Scientist: A glycine wedged between two phenylalanines marks this site on a bacterial DUF3795 domain-containing protein. The binder is a 66-residue minibinder.

Target: MQPVLSRCGYRCDLCLAYKPNVEKTPANQQILSDGWFKYFGFRIEAANIVCDGCMGDHLKLIDLACPVRPCVIEKGLQTCAACDEYVCEKLKERMVIFEEVKQRMRNDIPEDDYYYLIQPYENKRRLNYYKLTGEIIK

Starting binder: QSRMERLVREFAREAYRLRQPGELEQAIGFRQSKKARIFKRAAEARGLSKSEAEIVLFRAYQRLNQ

The predicted pose of the binder on its target:
């Protein structure tokens, strides 16, 4: 699957909730339901974990209250990387930084948990690299 | 029961009481929200460090979403 960079810098193609990924491995919905609760404190029932992706046209989205997507669309931008106000308060509400997650958990994070539950959402790191190089990293 | 555990329960009850329709189902950004900042400041005012306040807020948020 080609990289799918969301407006806030998530990688939808890496997110197990992305519809193509759910269709491939439906059992991963429960991994997300439990993992999002463990690391981010919110709970969505596994059966409801399907997402069309931030850049998609058919808008079943996990994050119904996202402040970033409507802002980026209104400004006519592809991503927050192109915004003069980069790292604004709206983006901060959806920003995931691995070191902060580790500090909040007061523990090392298992490798699989990182790849499934953290890496897809590491948007600041990914957008910073994208701003400098034009390349989309994991 | 520890002071932090007591505050976690208290903040979870207050957040539930003050909730808006549908807020709990869409609370992905709660830790950075206006309410979260208010609760964090309240914890610090009661003598918790910034780190302790963050943990209390996170645990309260988890309790809301159980």
């Amino acid at each position: 699957m080609q990289p799918v960079l969301s407006r806030c810098g998530y990688r939808c193609d890496l997110c197990l909730a992305y519809k193509p990924n759910v269709e491939k491995t439906p059992a991963n919905q429960q991994i997300l339901s439990d993992g999002w609760f463990k690391y981010f404190g919110f709970r969505i029932e596994a059966a409801n974990i399907v997402c069309d992706g931030c850049m998609g046209d058919h808008l079943k989205l996990i994050d119904l209250a996202c402040p970033v997507r409507p802002c980026v669309i209104e400004k006519g931008l592809q991503t927050c990387a192109a915004c003069d106000e980069y790292v604004c308060e709206k983006l901060k509400e959806r920003m995931v930084i691995f070191e902060e997650v580790k500090q909040r958990m007061r523990n090392d994070i298992p490798e699989d948990d990182y790849y499934y539950l953290i890496q897809p959402y590491e948007n600041k790191r990914r957008l910073n690299y994208y701003k400098l190089t034009g390349e989309i990293i994991k | 029961q520890s002071r932090m555990e007591r505050l976690v329960r208290e903040f979870a009850r207050e957040a539930y009481r003050l909730r808006q329709p549908g807020e709990l189902e869409q609370a992905i950004g709660f830790r950075q929200s206006k309410k979260a900042r208010i609760f964090k400041r309240a914890a610090e005012a009661r003598g918790l460090s910034k780190s302790e306040a963050e943990i209390v807020l996170f645990r309260a948020y988890q309790r809301l979403n159980q």

How is each variant judged?

Colleague: Against the template, meaning the best design so far. Every structure is computed and every outcome comes from comparing modelled interfaces, so nothing here is measured.

Scientist: In binder helix 3, F58 rests against target Y39, F40, R104 and that glycine, G41. The binder's terminal Q66 touches target F37. Might the F58R, Q66F variant be expected to bind more poorly?

Colleague: Yes, poorer binding is expected, and no reliable pose emerges. Arginine probably suits the aromatic patch badly and may repel target R104, though Q66F could contribute.

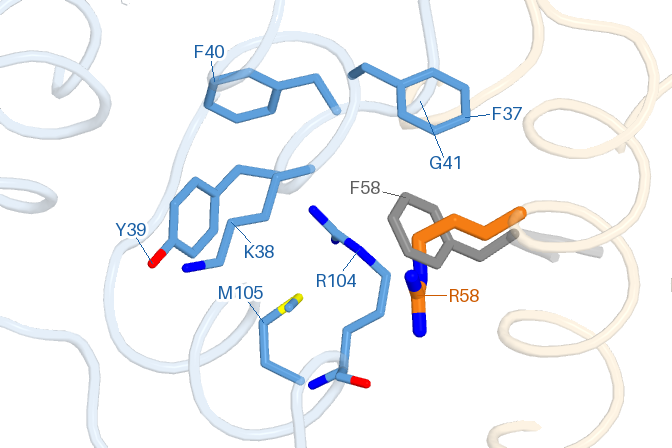
F58R overlaid on the template pose near target Y39, F40 and R104, with the old side chain gray, the new one orange and target residues blue. The close-ups each come from a single predicted structure, whose polar contacts are dashed; the text goes by what most predictions agree on, which may be fewer bonds.

Scientist: Take E23L, G29A and F58Y. In the binder's loop, E23 has no stable contact and G29 grazes target E93 and R94; F58 covers the aromatic patch. True or false: this binds less well than the template.

Colleague: True, by prediction, and its placement is uncertain. Tyrosine's hydroxyl may be awkward to bury, or losing glycine may restrict the loop.

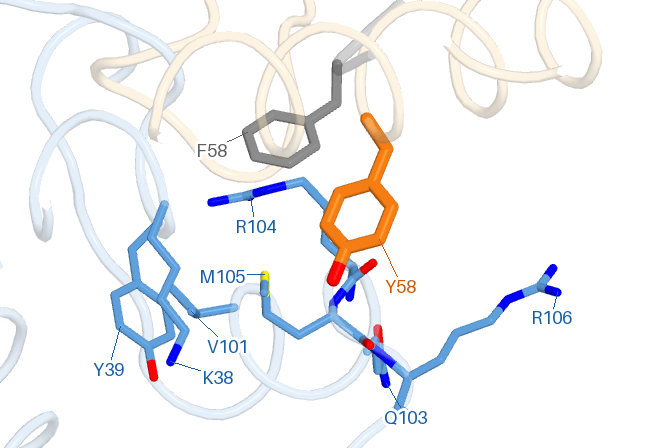
F58Y overlaid on the template pose near target Y39, R104 and M105.

Scientist: Binder Q62, a turn beyond F58, lies against target F37 and hydrogen-bonds to its backbone. Classify F58W with Q62F as affinity-enhancing, affinity-reducing or neutral.

Colleague: Affinity-reducing in the model, with no convincing pose. Phenylalanine's side chain cannot make that hydrogen bond, and tryptophan may crowd the patch.

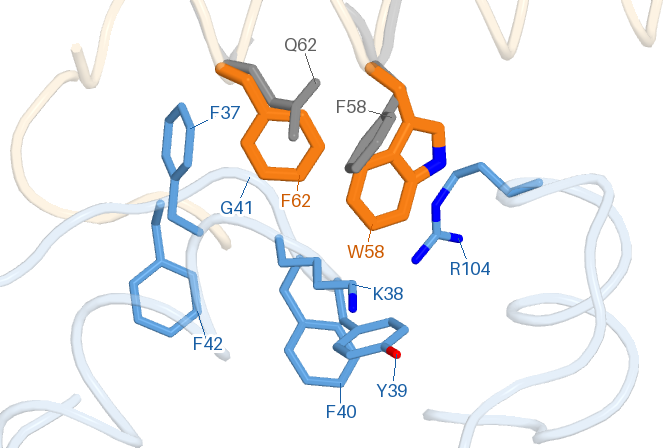
F58W and Q62F overlaid on the template pose near target F37, Y39 and F40.

Scientist: Binder loop residue R31 sits near target R104, another positive charge, which binder F58 also touches. Tell me whether R31Y with F58M binds better or worse.

Colleague: Worse, as predicted, and the docking is unresolved. Removing a repulsion ought to help, so I suspect methionine replaces the flat ring poorly, but neither mutation is isolated.

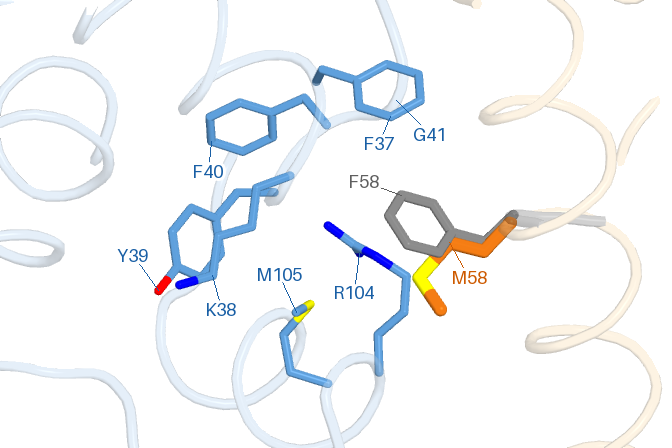
F58M overlaid on the template pose near target Y39, F40 and R104.

Scientist: Quick question: do F11Q and R31Q improve binding? F11, in helix 1, has no lasting target contact, while R31 faces that like charge.

Colleague: No, computed binding is worse, without a dependable pose. The contacts don't explain it, though F11 may support the binder's own fold.

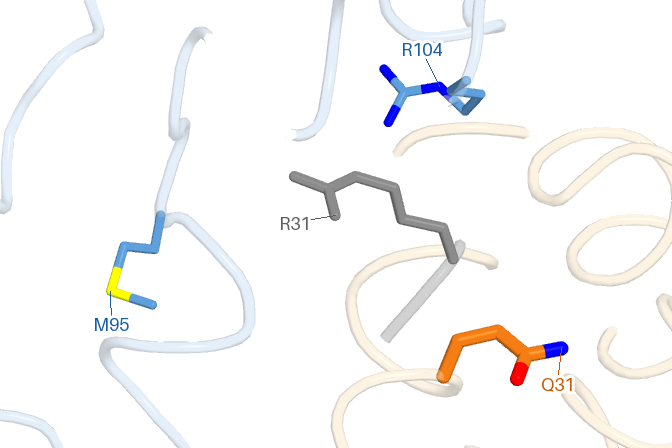
R31Q overlaid on the template pose near target M95 and R104.

Scientist: In the binder's loop, E25 has no regular partner and A27 just brushes target F42. Might E25N with A27G be expected to bind more poorly?

Colleague: No; it is predicted to bind better and becomes the template. Binder N25 and G27 only graze target R43 and F42, respectively, but binder I28 gains target F40 and leaves D63. The loop perhaps settles differently, bringing isoleucine into more hydrophobic surroundings.

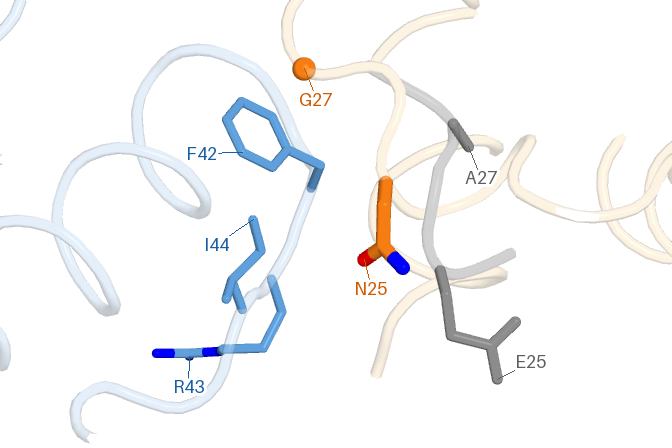
E25N and A27G beside target F42, R43 and I44.

Scientist: Binder G27 skims target F42, and S51, in binder helix 3, skims target Q103. True or false: G27Y with S51W binds less well than the new template.

Colleague: True, weaker binding is expected, with no clear pose. Such faint contacts don't reveal which of the added rings is responsible.

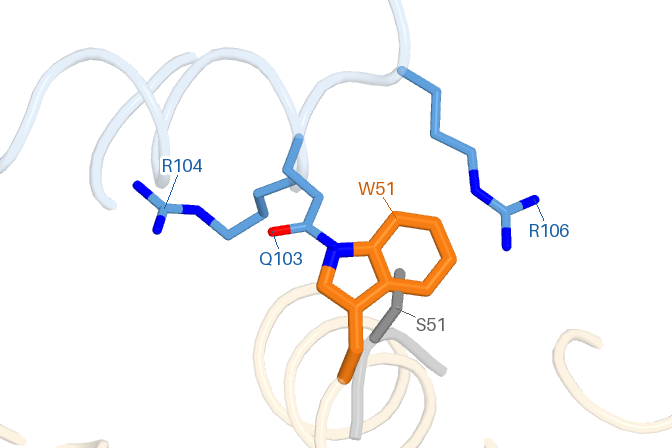
S51W beside target Q103, R104 and R106.

Scientist: Binder I28 nestles among target Y10, F40, V96 and Y121. Along helix 3, I55 meets target R104 and R106, and F58 covers its patch. How would you classify I28K, I55Y and F58W together?

Colleague: Strongly affinity-reducing, by prediction, with no trustworthy placement. Putting lysine's charge in a hydrophobic pocket is a plausible cost, and the larger rings may add crowding.

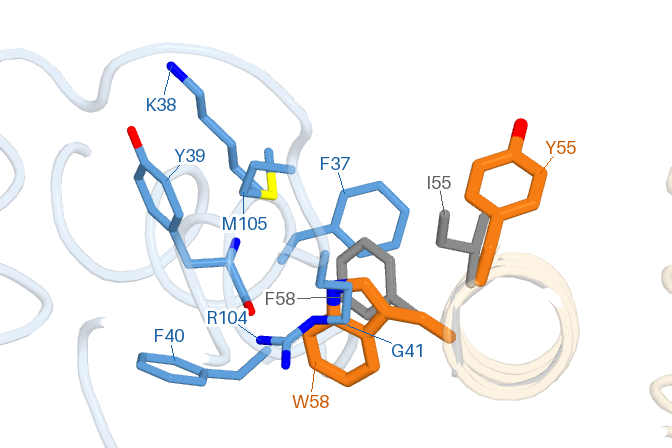
F58W and I55Y overlaid on the template pose near target Y39, F40 and R104.

Scientist: In binder helix 3, E52 hardly reaches target R106, while Q62 bonds to target F37's backbone. Does E52D with Q62M leave binding better or worse?

Colleague: Worse in the model, which finds no firm pose. Methionine is about glutamine's size but lacks its amide, so the missing hydrogen bond may matter.

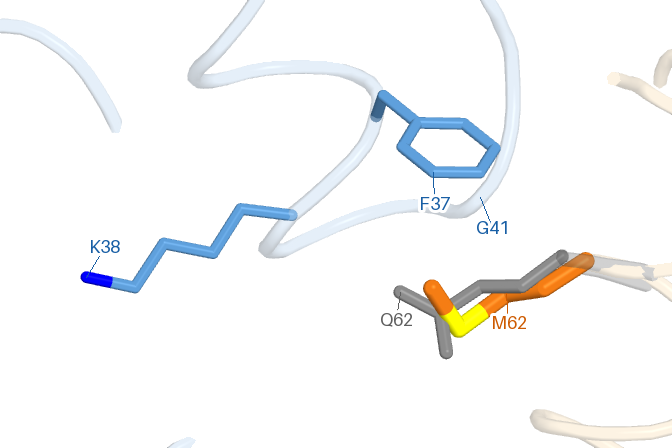
Q62M beside target F37, K38 and G41.

Scientist: Quick question: do E52Y, F58I and Q62M help? They alter those same two positions and the ring lying on target Y39 and F40.

Colleague: No, predicted binding falls and the pose is doubtful. Branched isoleucine probably covers the patch less well, and the amide is missing again.

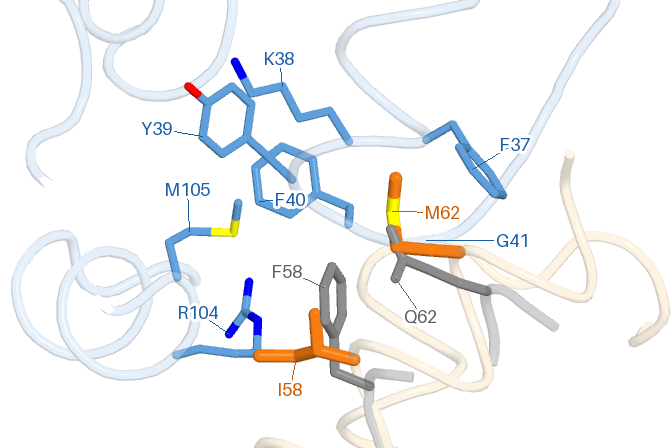
F58I and Q62M overlaid on the template pose near target F37, Y39 and F40.

Scientist: Binder R31 now grazes target F40, and R37, in binder helix 2, forms a salt bridge with target E89. Might R31D with R37Y bind more poorly?

Colleague: Yes, far poorer binding is expected, with no settled arrangement. Tyrosine cannot keep the salt bridge, and aspartate may be uncomfortable beside a hydrophobic ring.

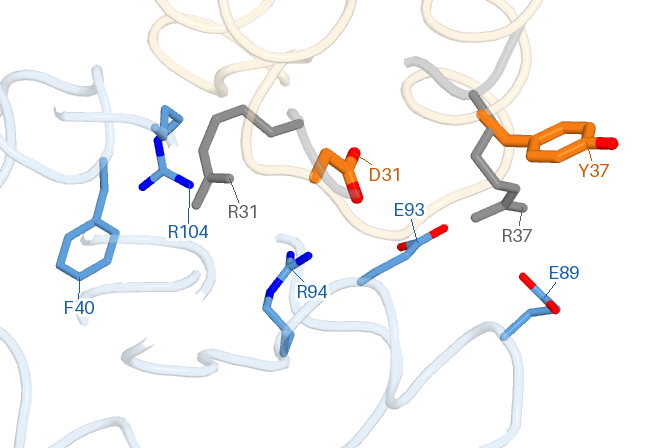
R31D and R37Y overlaid on the template pose near target F40, E89 and R104.

Scientist: Binder loop residue Q26 touches target A65. N65, in binder helix 3, contacts target F42 and hydrogen-bonds to G41's backbone. True or false: Q26D with N65S weakens binding.

Colleague: True, the predicted loss is large, and the pose is unreliable. Serine may be too short to reach that backbone, while aspartate brings charge against a nonpolar alanine.

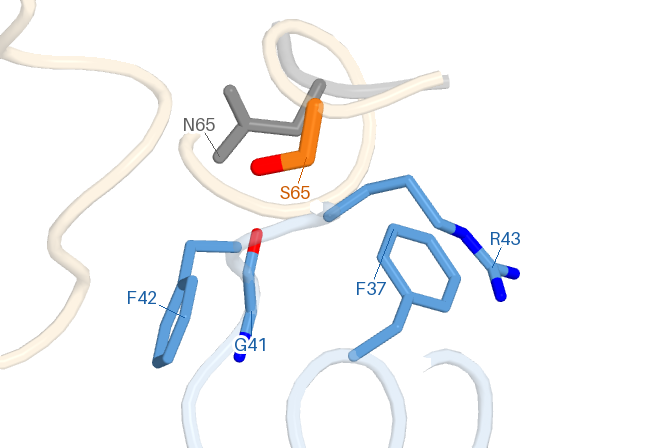
N65S overlaid on the template pose near target G41 and F42.

Scientist: In the binder's loop, G29 brushes target E93 and R94, and Q32 leans on that same E93. Classify G29D with Q32D.

Colleague: Strongly affinity-reducing, as modelled, with no credible docking. Both new carboxylates would lie near target E93, so repulsion is a reasonable inference.

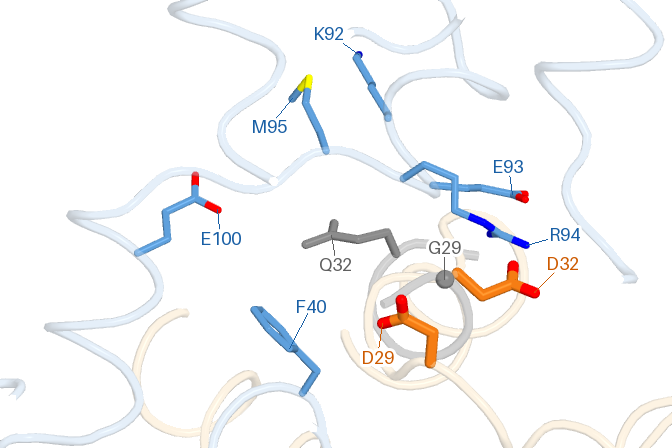
Q32D and G29D overlaid on the template pose near target E93, R94 and E100.

Scientist: Binder R31 grazes target F40, binder K40 in helix 2 has no consistent contact, and F58 holds the aromatic patch. Tell me whether R31F, K40R and F58Y bind better or worse.

Colleague: Far worse, by prediction, and the placement is unclear. F58Y appears in a losing variant again, which casts suspicion on its hydroxyl without isolating it.

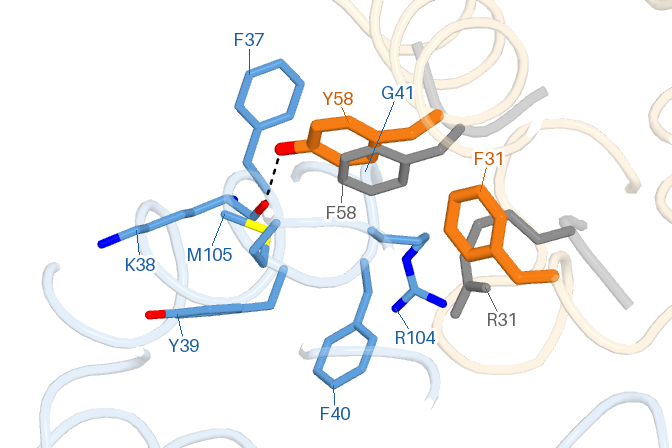
F58Y and R31F beside target Y39, F40 and R104.

Scientist: Quick question: do G27F and Y61I improve binding? G27 scarcely meets target F42, while Y61, in helix 3, lies on target G41 and F42.

Colleague: Yes, predicted binding goes up, and this becomes the template. Binder F27 contacts target Y10, W36, F42, I62 and D63, and its backbone hydrogen-bonds to target R94. Binder I61 keeps only target G41. Elsewhere, binder N25 gains target F42 as binder N65 loses it, and binder I28 gains target R94. Filling a largely hydrophobic hollow seems the likeliest benefit, though Y61I may contribute. The earlier G27Y loss might then reflect its hydroxyl or the accompanying S51W.

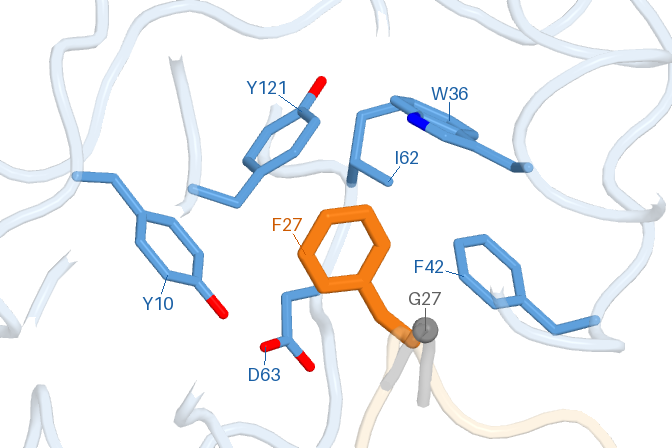
G27F among target Y10, W36, F42, I62 and D63.

Scientist: Binder Q26 now grazes target F42, A65 and R94, and binder I28 fills its pocket. Binder Q32 touches target K92 and E93 and bonds to M95's backbone. Might Q26E, I28P and Q32R bind more poorly?

Colleague: Yes, much poorer binding is expected. Binder E26 and R32 form salt bridges with target R94 and E100, respectively, but E26 also nears the like charge of target E93. Binder P28 only skims the pocket, and binder F27 loses target I62. The new salt bridges apparently cannot repay the lost hydrophobic packing, and proline may also distort the loop.

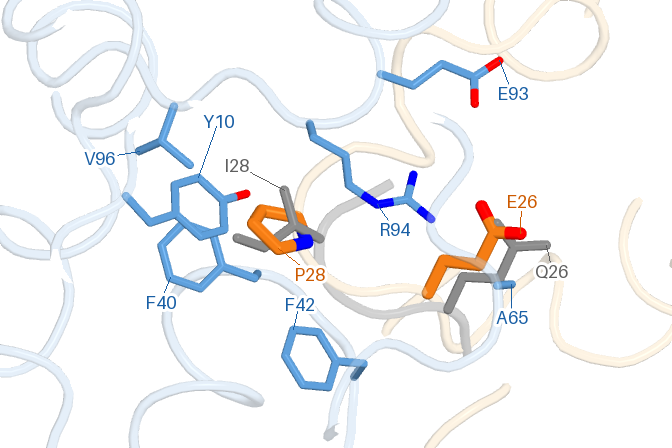
I28P and Q26E near target Y10, F40, E93 and R94.

Scientist: Binder F58 now touches target Y39, F40, R104 and M105, and binder Q62 bonds to the backbones of target F37 and K38. True or false: F58V with Q62T binds less well.

Colleague: True, far less well in the prediction, with no secure pose. Both replacements are short and branched, so they probably fail to reach those partners, and both tend to suit helices poorly.

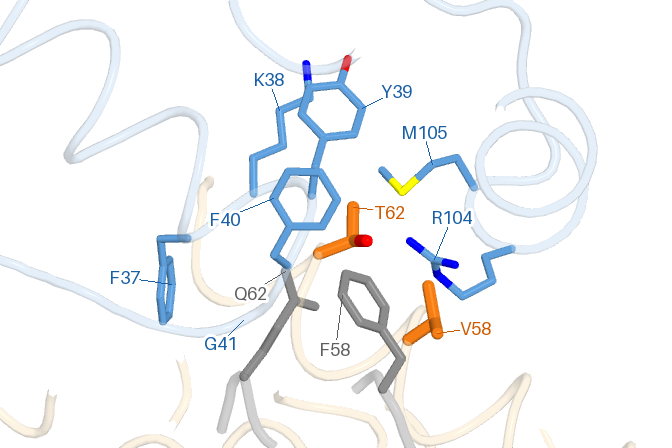
F58V and Q62T overlaid on the template pose near target F37, K38, Y39 and F40.

Scientist: Binder P21, in helix 1, has no persistent contact, R31 sits by target R104's like charge, and binder I61 touches target G41. Classify P21A, R31F and I61M.

Colleague: Strongly affinity-enhancing, by prediction, so all three are kept. Binder F31 lies against target F40 and R104, while binder A21 has no stable contact and M61 grazes target G41. Binder N25 trades target F42 and R43 for hydrogen bonds to R94 and the A65 backbone. Binder Q26 bonds to target G41's backbone, and binder F27 loses target Y10. Replacing repulsion with ring packing plausibly helps, though R31F is not isolated. The earlier variants with a ring here also replaced F58, which may have masked a benefit.

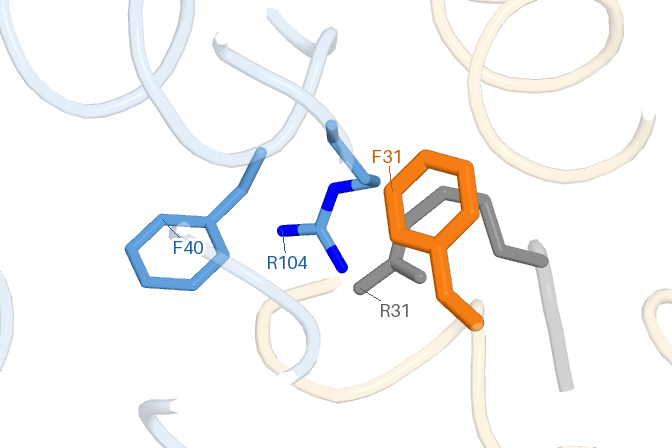
R31F beside target F40 and R104.

Scientist: Which design is best overall?

Colleague: That one, predicted to bind far better than the start, with a confidently modelled interface. Its net mutations are P21A, E25N, A27F, R31F and Y61M.

Final binder: QSRMERLVREFAREAYRLRQAGELNQFIGFFQSKKARIFKRAAEARGLSKSEAEIVLFRAMQRLNQ

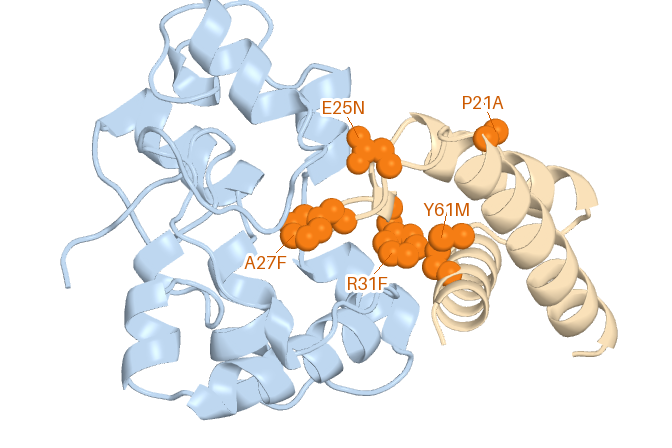
The final complex, with the target pale blue, the binder pale orange and side chains that differ from the start as orange spheres.

Scientist: So what does this target want from a binder?

Colleague: The predictions favor hydrophobic side chains on its aromatic surface. The binder's loop supplies F27 against target W36, F42 and I62; I28 among target Y10, F40 and Y121; and F31 against target F40 and R104. Helix 3 supplies F58 on target Y39 and F40.

Around that core, they favor neutral amides that reach the target's backbone: binder Q62 to F37, binder Q26 and N65 to G41, and binder N25 to A65. Binder Q32 bonds to target E100, and binder R37 pairs with target E89.

Because the mutations come in groups, each preference is an inference. Still, the predictions argue against replacing binder F58, even with another aromatic, against lysine or proline at binder position 28, against acids near target E93, and against giving up the amides of binder Q62 and N65.